The target is a dynein light chain from a ciliate of the class Oligohymenophorea. The site is a mostly helical surface where charged and polar side chains lie among tyrosines and isoleucines.

Target sequence: MNHEPEVKATDMEEDMIKRVKEIAINAVKEYKQEKQIAHYIKYEFDKIDGYGWNCIVGRNFGSHIIHQTKKYIFFKINELCLLLWKA

Starting binder, a nanobody (VHH): EVQLVESGGGVVQPGGSLRLSCAASGFTVNERNMYWYRQAAGIERELIATISTSGFTTYVDSVKGRFTISRDNSENTMYLQMNSLRAEDTGLYYCARPRGPDVDGDYWGQGTLVTVSS

The two are predicted to dock like this:
């Protein structure tokens, strides 16, 4: 199964995008439940970039959020949609 | 039982080097993200370096270019190579790993003391 993340929208810089991809790949390899995947990603980002990160993981959802500049990414891994932002 | 044991701390002059070790038991060092923290007297612990299961590393700006996190799976040990040490690097150094997916918090070692003084 291909775990390569497909970035759909972001204002992050390239090195942060690479970090998101790596963390998200590890999350989906380690956990099956969407809430566990979301917790893993949020927890790791709080470590590397300070508190205030949020993550939604699901198959189909809409969103409208406020985020800090360069702290927003929406991406997919297979059929899983992942939204990560710092408010 | 997960255990983390730090070693390699000591007294060193500014500009010197030390290598810290974090010996792990109850898990293998490549199966979890792992962290180094430091704590100066009277200050909250500061995350300084991370290493992911795939080997991706991050560093805070104050140590970038001077410190290198690594691990040796055959020794089940994580390392922190500290070069060009400064007085502000003085503190108690901890290694850590996450507890799990449904729980905030980390497993911690007891720490190893690094003193940088002339």

Numbering is sequential along each chain and follows no antibody scheme. All structures and effects on binding are computed, and none has been tested experimentally. Each design makes substitutions in the template, the best binder so far.

## Design 1: Gly105Ile

Does Gly105Ile in CDR3 make this a better binder?

Result: No, it is predicted to be worse. The glycine backbone hydrogen-bonds to target Tyr43, whereas the isoleucine variant cannot be placed reliably. A branched, nonpolar side chain may suit this part of the loop poorly.

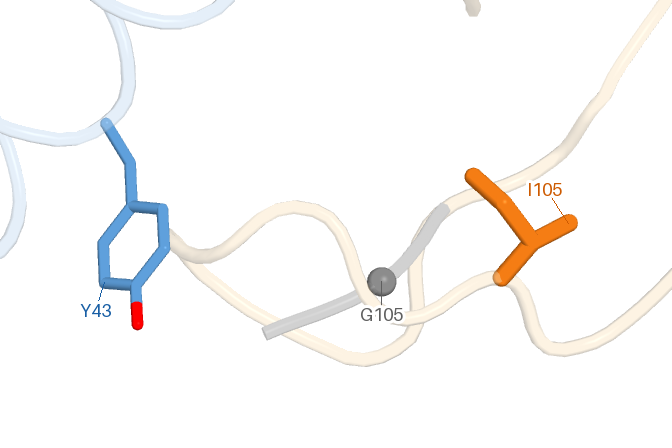
Gly105Ile beside target Tyr43, with the old residue gray, the new one orange and the target blue. In every panel, a dashed line is a polar contact in that particular model; the text goes by what most predictions agree on, which may be fewer bonds.

## Design 2: Pro101Tyr

Does Pro101Tyr in CDR3 give a better or a worse binder?

Result: A worse one, as modeled. Proline rests against target Tyr31 and Gln36, and its backbone hydrogen-bonds to His39. With tyrosine, the binding arrangement becomes uncertain, perhaps because proline's rigid ring helps shape the loop.

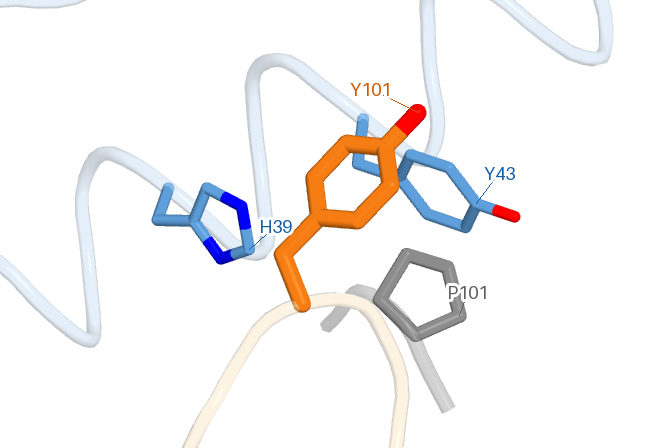
Pro101Tyr with target His39 and Tyr43, the old binder overlaid on the new pose.

## Design 3: Arg32Asp

What consequence does Arg32Asp in CDR1 have for binding?

Result: Predicted binding weakens. Arginine forms a salt bridge with target Glu30, and no dependable pose emerges after the charge reversal. Repulsion between aspartate and that glutamate is a plausible cause.

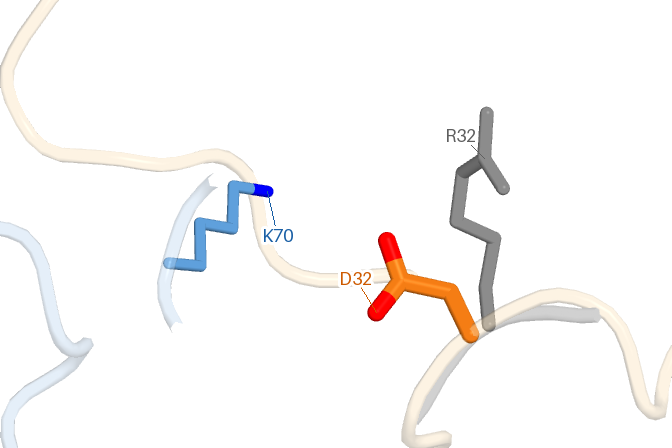
Arg32Asp with target Lys70, the old binder overlaid on the new pose.

## Design 4: Val103Tyr

Does Val103Tyr in CDR3 improve the binder?

Result: Yes, the predicted gain is large, and this becomes the template. Valine only grazes target His39, while tyrosine hydrogen-bonds to it through the backbone. Binder Phe56 loses its contact with target Glu22. These changes hardly explain so large a gain, though tyrosine may favor a better-fitting loop shape.

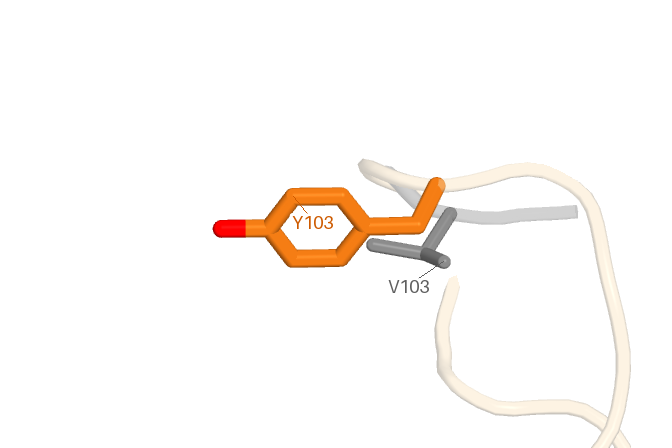
Val103Tyr, with no target residue close enough to be drawn.

## Design 5: Positions 31, 52, 58 and 102

Do Glu31Ser in CDR1, Ser52Leu and Thr58Ile in CDR2, and Asp102Leu in CDR3 together give a better or a worse binder?

Result: A better one by prediction, and all four are carried forward. Position 31 has no stable target contact before or after. Leu52 trades serine's hydrogen bond to target Glu22 for packing against Ile23 and Asn26. Ile58 keeps threonine's contact with target Ile48 and also reaches Arg19 and Ile23. Leu102 gives up a hydrogen bond to target Gln36, lies against Lys35, Gln36 and His39, and makes a backbone hydrogen bond to His39.

Elsewhere, binder Leu47 and Phe56 gain packing against target Ile48 and Glu22, respectively, while binder Lys64 nears the like-charged target Arg19. The binder loses Arg32's salt bridge, Asn33's packing against target Glu44 and Ser54's hydrogen bond to target Glu22. Broader nonpolar contact probably outweighs these losses, but no single substitution can be credited.

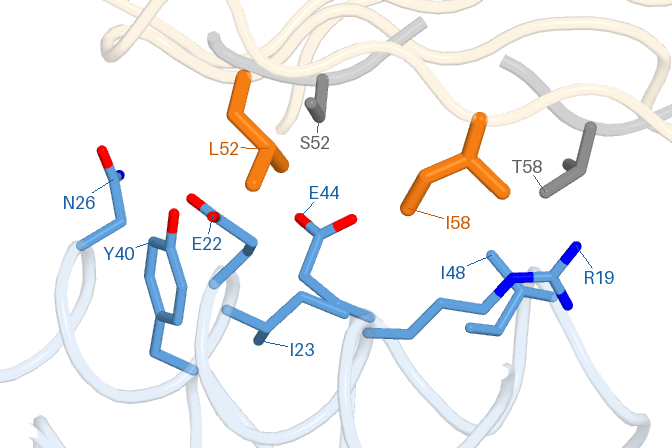
Ser52Leu and Thr58Ile with target residues including Arg19, Glu22, Ile23, Asn26 and Ile48.

## Design 6: Pro98His

How does Pro98His in CDR3 affect binding?

Result: Binding is expected to weaken. Either residue sits against target Tyr43, so the contacts do not explain the difference.

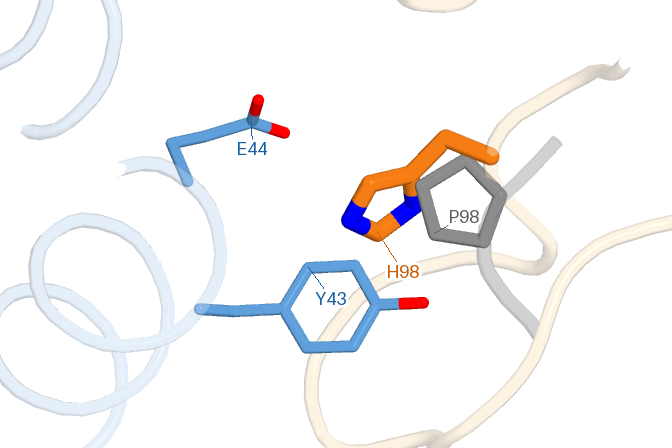
Pro98His beside target Tyr43 and Glu44.

## Design 7: Positions 52, 58, 102 and 104

Do Leu52Gly and Ile58Pro in CDR2, with Leu102Phe and Asp104Lys in CDR3, make a better binder?

Result: No, it is predicted to be far worse. In the template, Leu52, Ile58 and Leu102 supply the packing gained in design 5, and Asp104 hydrogen-bonds to target His39. The variant has no convincing placement. Lost packing, altered backbone shape or the charge reversal could each contribute, and their effects cannot be separated.

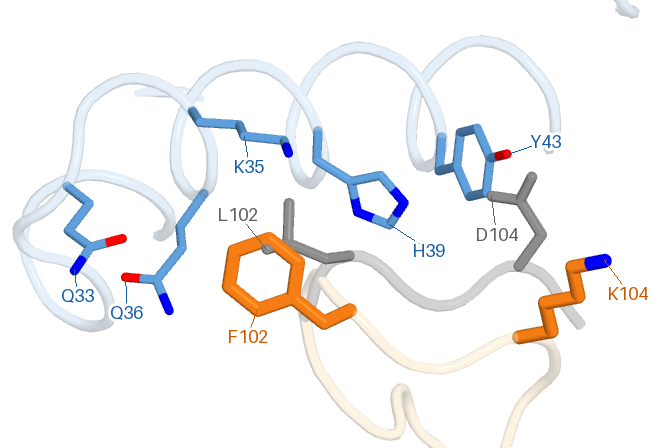
Leu102Phe and Asp104Lys with target Gln33, Lys35, Gln36, His39 and Tyr43.

## Design 8: Asn33Gln

Is the binder better or worse with Asn33Gln in CDR1?

Result: Worse, as computed. Glutamine retains asparagine's hydrogen bonds to target Tyr40 and Glu44 and extends its packing from Tyr40 to include Glu44. However, binder Ile58 loses touch with target Ile48, suggesting that the longer side chain disturbs the fit nearby.

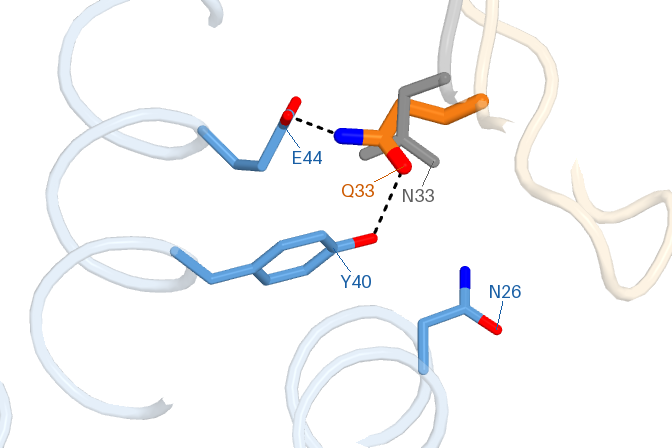
Asn33Gln with target Asn26, Tyr40 and Glu44.

## Design 9: Thr50Trp

What does Thr50Trp in CDR2 do to binding?

Result: Modeled binding weakens. Threonine scarcely reaches target Glu44 and Ile48. Tryptophan presses against target Lys47 and Ile48, but binder Leu47 loses its own contact with Ile48. The large ring may displace packing that is already useful.

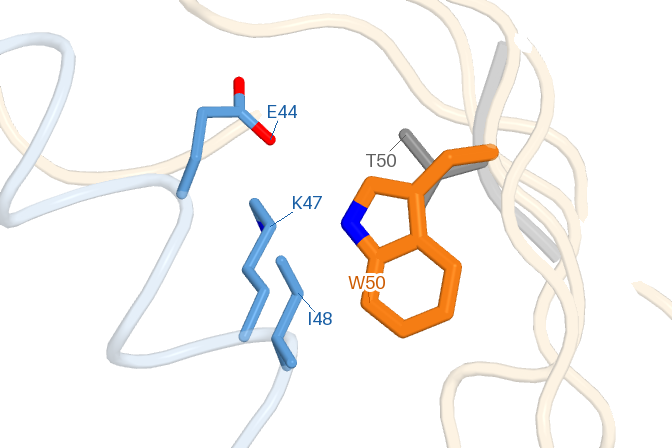
Thr50Trp with target Glu44, Lys47 and Ile48.

## Design 10: Tyr35Leu

Does Tyr35Leu in CDR1 yield a better binder?

Result: No, the prediction is far worse. Tyrosine hydrogen-bonds to target Glu44 and lies against Glu44 and Lys47. With leucine, the complex cannot be modeled with confidence. Leucine lacks both the hydroxyl and the flat ring, and either loss may matter.

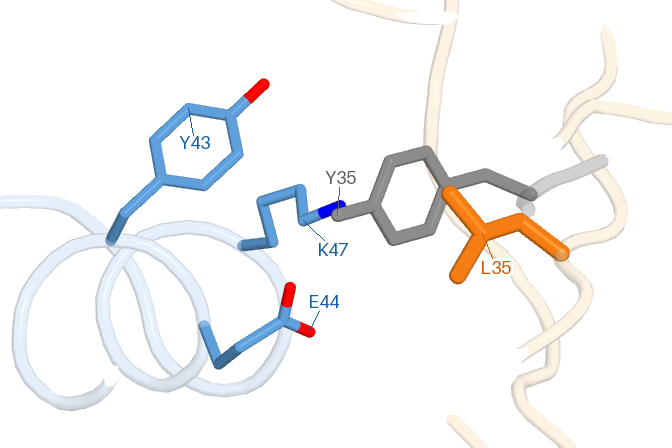
Tyr35Leu with target Tyr43, Glu44 and Lys47.

## Design 11: Asp106Phe

Does Asp106Phe in CDR3 leave the binder better or worse?

Result: Worse, by prediction. Aspartate hydrogen-bonds to target Tyr43 and forms a salt bridge with Lys47, whereas phenylalanine merely leans on that lysine. Binder Tyr37 also loses its hydrogen bond to the lysine, and binder Pro101 and Leu102 lose contact with target Gln36 and Lys35, respectively. The charge pair appears to anchor its surroundings.

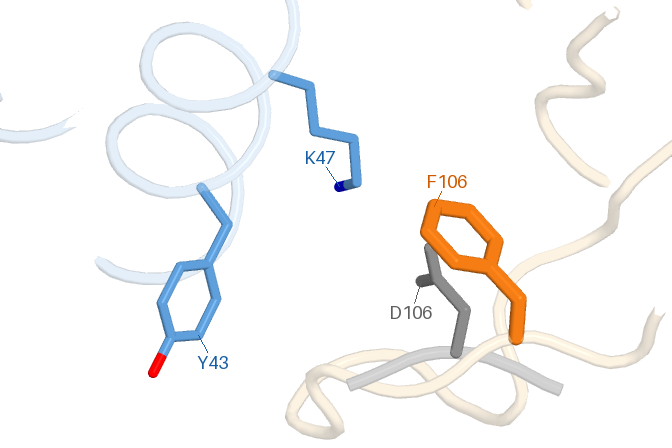
Asp106Phe beside target Tyr43 and Lys47.

## Design 12: Asn33Tyr

What consequence does Asn33Tyr in CDR1 have for binding?

Result: Computed binding weakens. Tyrosine keeps the hydrogen bond to target Tyr40, loses the one to Glu44, and packs against Glu22, Ile23, Asn26 and Glu44.

The binder also shifts. Its Arg32 regains the salt bridge to target Glu30, and its Thr50 hydrogen-bonds to target Arg19. Its Tyr35, however, swaps packing against target Glu44 and Lys47 for Ile48, and its Tyr37 loses the bond to target Lys47. As with glutamine, extra size here seems to cost contacts elsewhere.

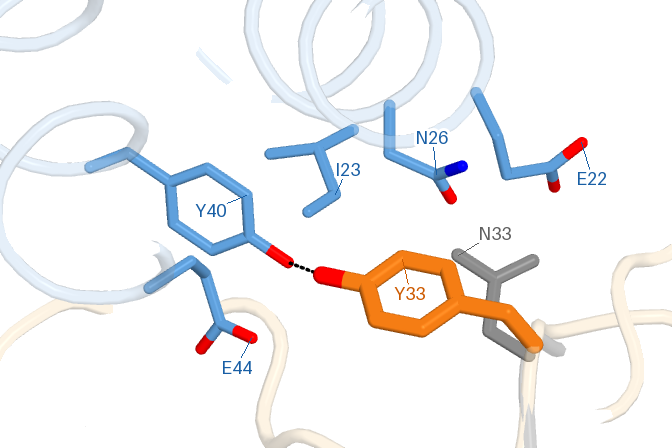
Asn33Tyr with target Glu22, Ile23, Asn26, Tyr40 and Glu44, the old binder overlaid on the new pose.

## Design 13: Ile58Val

Is Ile58Val in CDR2 an improvement?

Result: No, the modeled binder is worse. Isoleucine spans target Arg19, Ile23 and Ile48, while valine, one carbon smaller, reaches only Ile48. Reach apparently matters as well as nonpolar character.

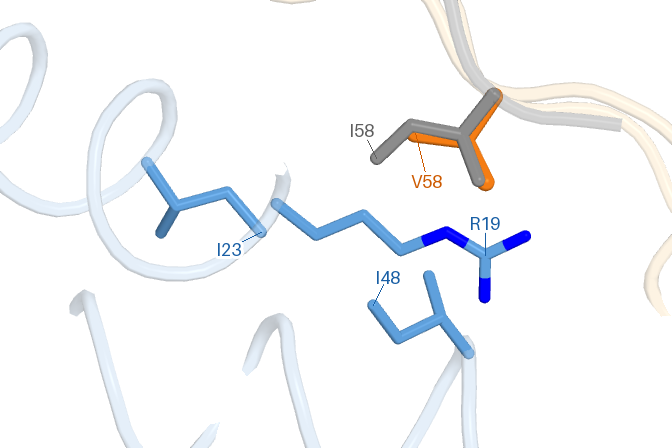
Ile58Val with target Arg19, Ile23 and Ile48.

## Design 14: Ser54Asp

Does Ser54Asp in CDR2 give a better or a worse binder?

Result: A far worse one, as predicted. Serine makes a backbone hydrogen bond to target Asn26, and the aspartate variant finds no reliable pose. Target Glu22 and Glu30 flank Asn26 along the helix and may repel the added negative charge.

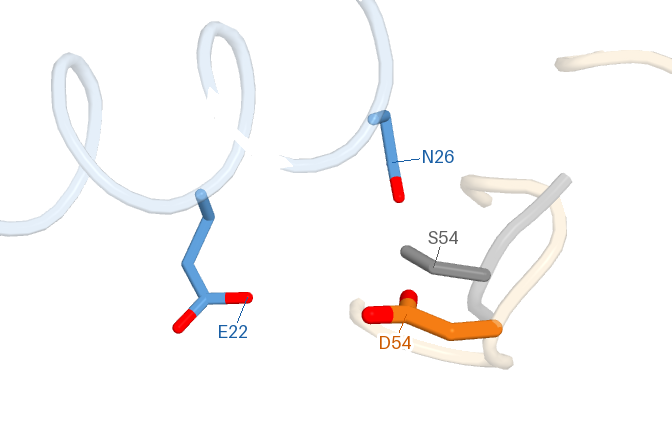
Ser54Asp beside target Glu22 and Asn26.

## Design 15: Ser54Phe

How does Ser54Phe, at the same position, affect binding?

Result: Predicted binding is about the same, so the template keeps serine. Phenylalanine preserves the backbone bond and adds packing against target Asn26 and Lys29, but binder Thr53 loses its hydrogen bond to Asn26. Gain and loss may cancel. This tolerance of bulk suggests that aspartate's problem is its charge.

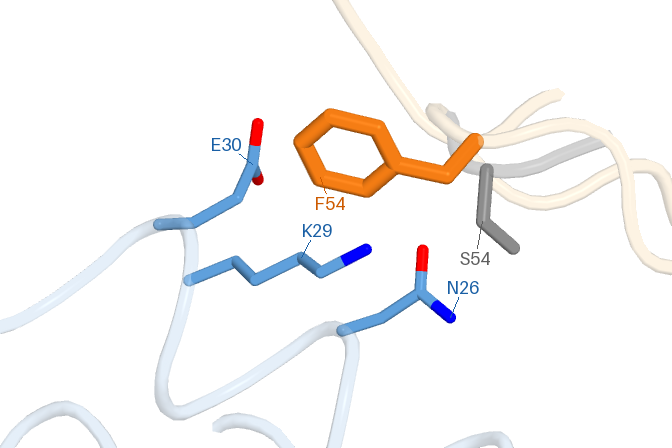
Ser54Phe with target Asn26, Lys29 and Glu30.

## Design 16: Gly105Asp

Does Gly105Asp in CDR3 make this a better binder?

Result: Yes, it is predicted to be better and becomes the template. The backbone hydrogen bond to target Tyr43 persists, and binder Pro101 loses contact with target Gln36, so the contacts leave the gain unexplained. Since aspartate fits, isoleucine's poor showing probably reflects its shape or nonpolar character more than a need for glycine.

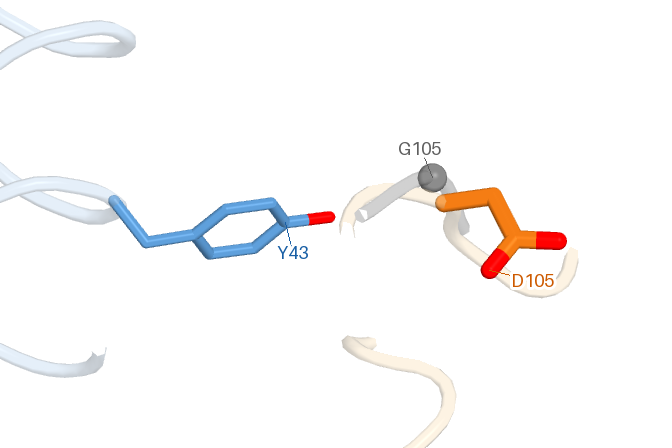
Gly105Asp beside target Tyr43.

## Design 17: Thr50Glu

Is the binder better or worse with Thr50Glu in CDR2?

Result: Worse, as modeled. Where threonine only brushes target Glu44 and Ile48, glutamate brings a negative charge close to Glu44, probably causing repulsion. Binder Pro98 loses its packing against target Tyr43, although binder Asp104 gains a backbone hydrogen bond there and binder Pro101 again meets target Gln36.

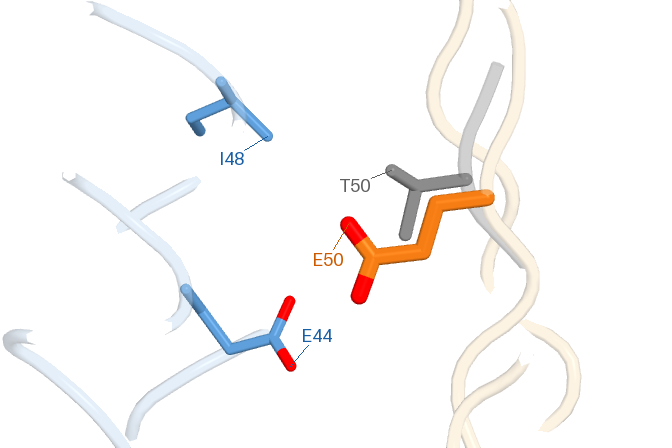
Thr50Glu beside target Glu44 and Ile48.

## Design 18: Thr53Ile

What does Thr53Ile in CDR2 do to binding?

Result: Binding is expected to weaken. Threonine hydrogen-bonds to target Asn26 and Glu30, which isoleucine, lacking a hydroxyl, hardly contacts. Binder Ser54 gains a hydrogen bond to target Asn26 and binder Pro101 regains contact with target Gln36, apparently without making up the loss.

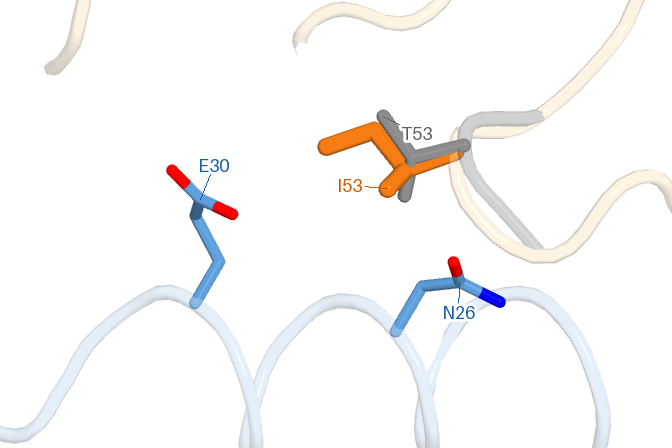
Thr53Ile beside target Asn26 and Glu30.

## What the target wants

The best binder is design 16, carrying Glu31Ser, Ser52Leu, Thr58Ile, Asp102Leu, Val103Tyr and Gly105Asp. It is predicted to be far better than the start, with moderate confidence in its modeled interface.

Final sequence: EVQLVESGGGVVQPGGSLRLSCAASGFTVNSRNMYWYRQAAGIERELIATILTSGFTIYVDSVKGRFTISRDNSENTMYLQMNSLRAEDTGLYYCARPRGPLYDDDYWGQGTLVTVSS

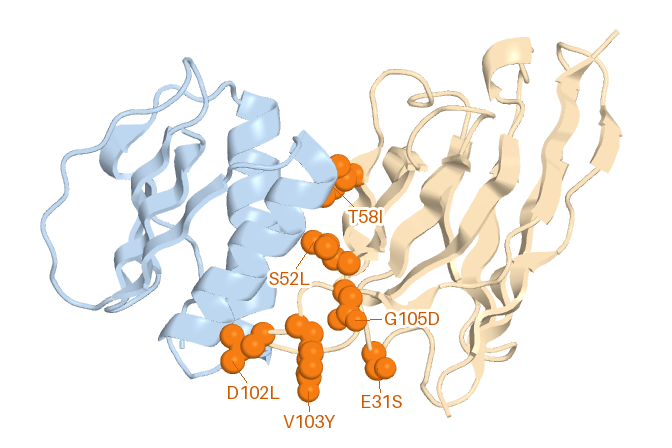
The final complex, with the target pale blue, the binder pale orange and side chains that differ from the start as orange spheres.

Around target Tyr40, Tyr43, Glu44 and Lys47, the predictions favor well-matched polar partners. The binder supplies a short amide at 33, tyrosines at 35 and 37, and an aspartate at 106 to pair with the lysine.

Across target Arg19, Glu22, Ile23 and Ile48, they favor nonpolar side chains with enough reach, as in binder Leu47, Leu52, Phe56 and Ile58, though only position 58 is varied alone. Beside this patch, the hydroxyl of binder Thr53 suits target Asn26 and Glu30.

In CDR3, which lies over target His39 and Tyr43, they favor prolines at 98 and 101, tyrosine at 103 and aspartate at 105. Leucine at 102 is supported only as part of a group.

The predictions argue against negative charge at binder positions 32, 50 and 54, all near target glutamates. They also disfavor enlarging 33 or 50, shortening 58, and replacing the hydrogen-bonding side chains at 35, 53 or 106 with nonpolar ones.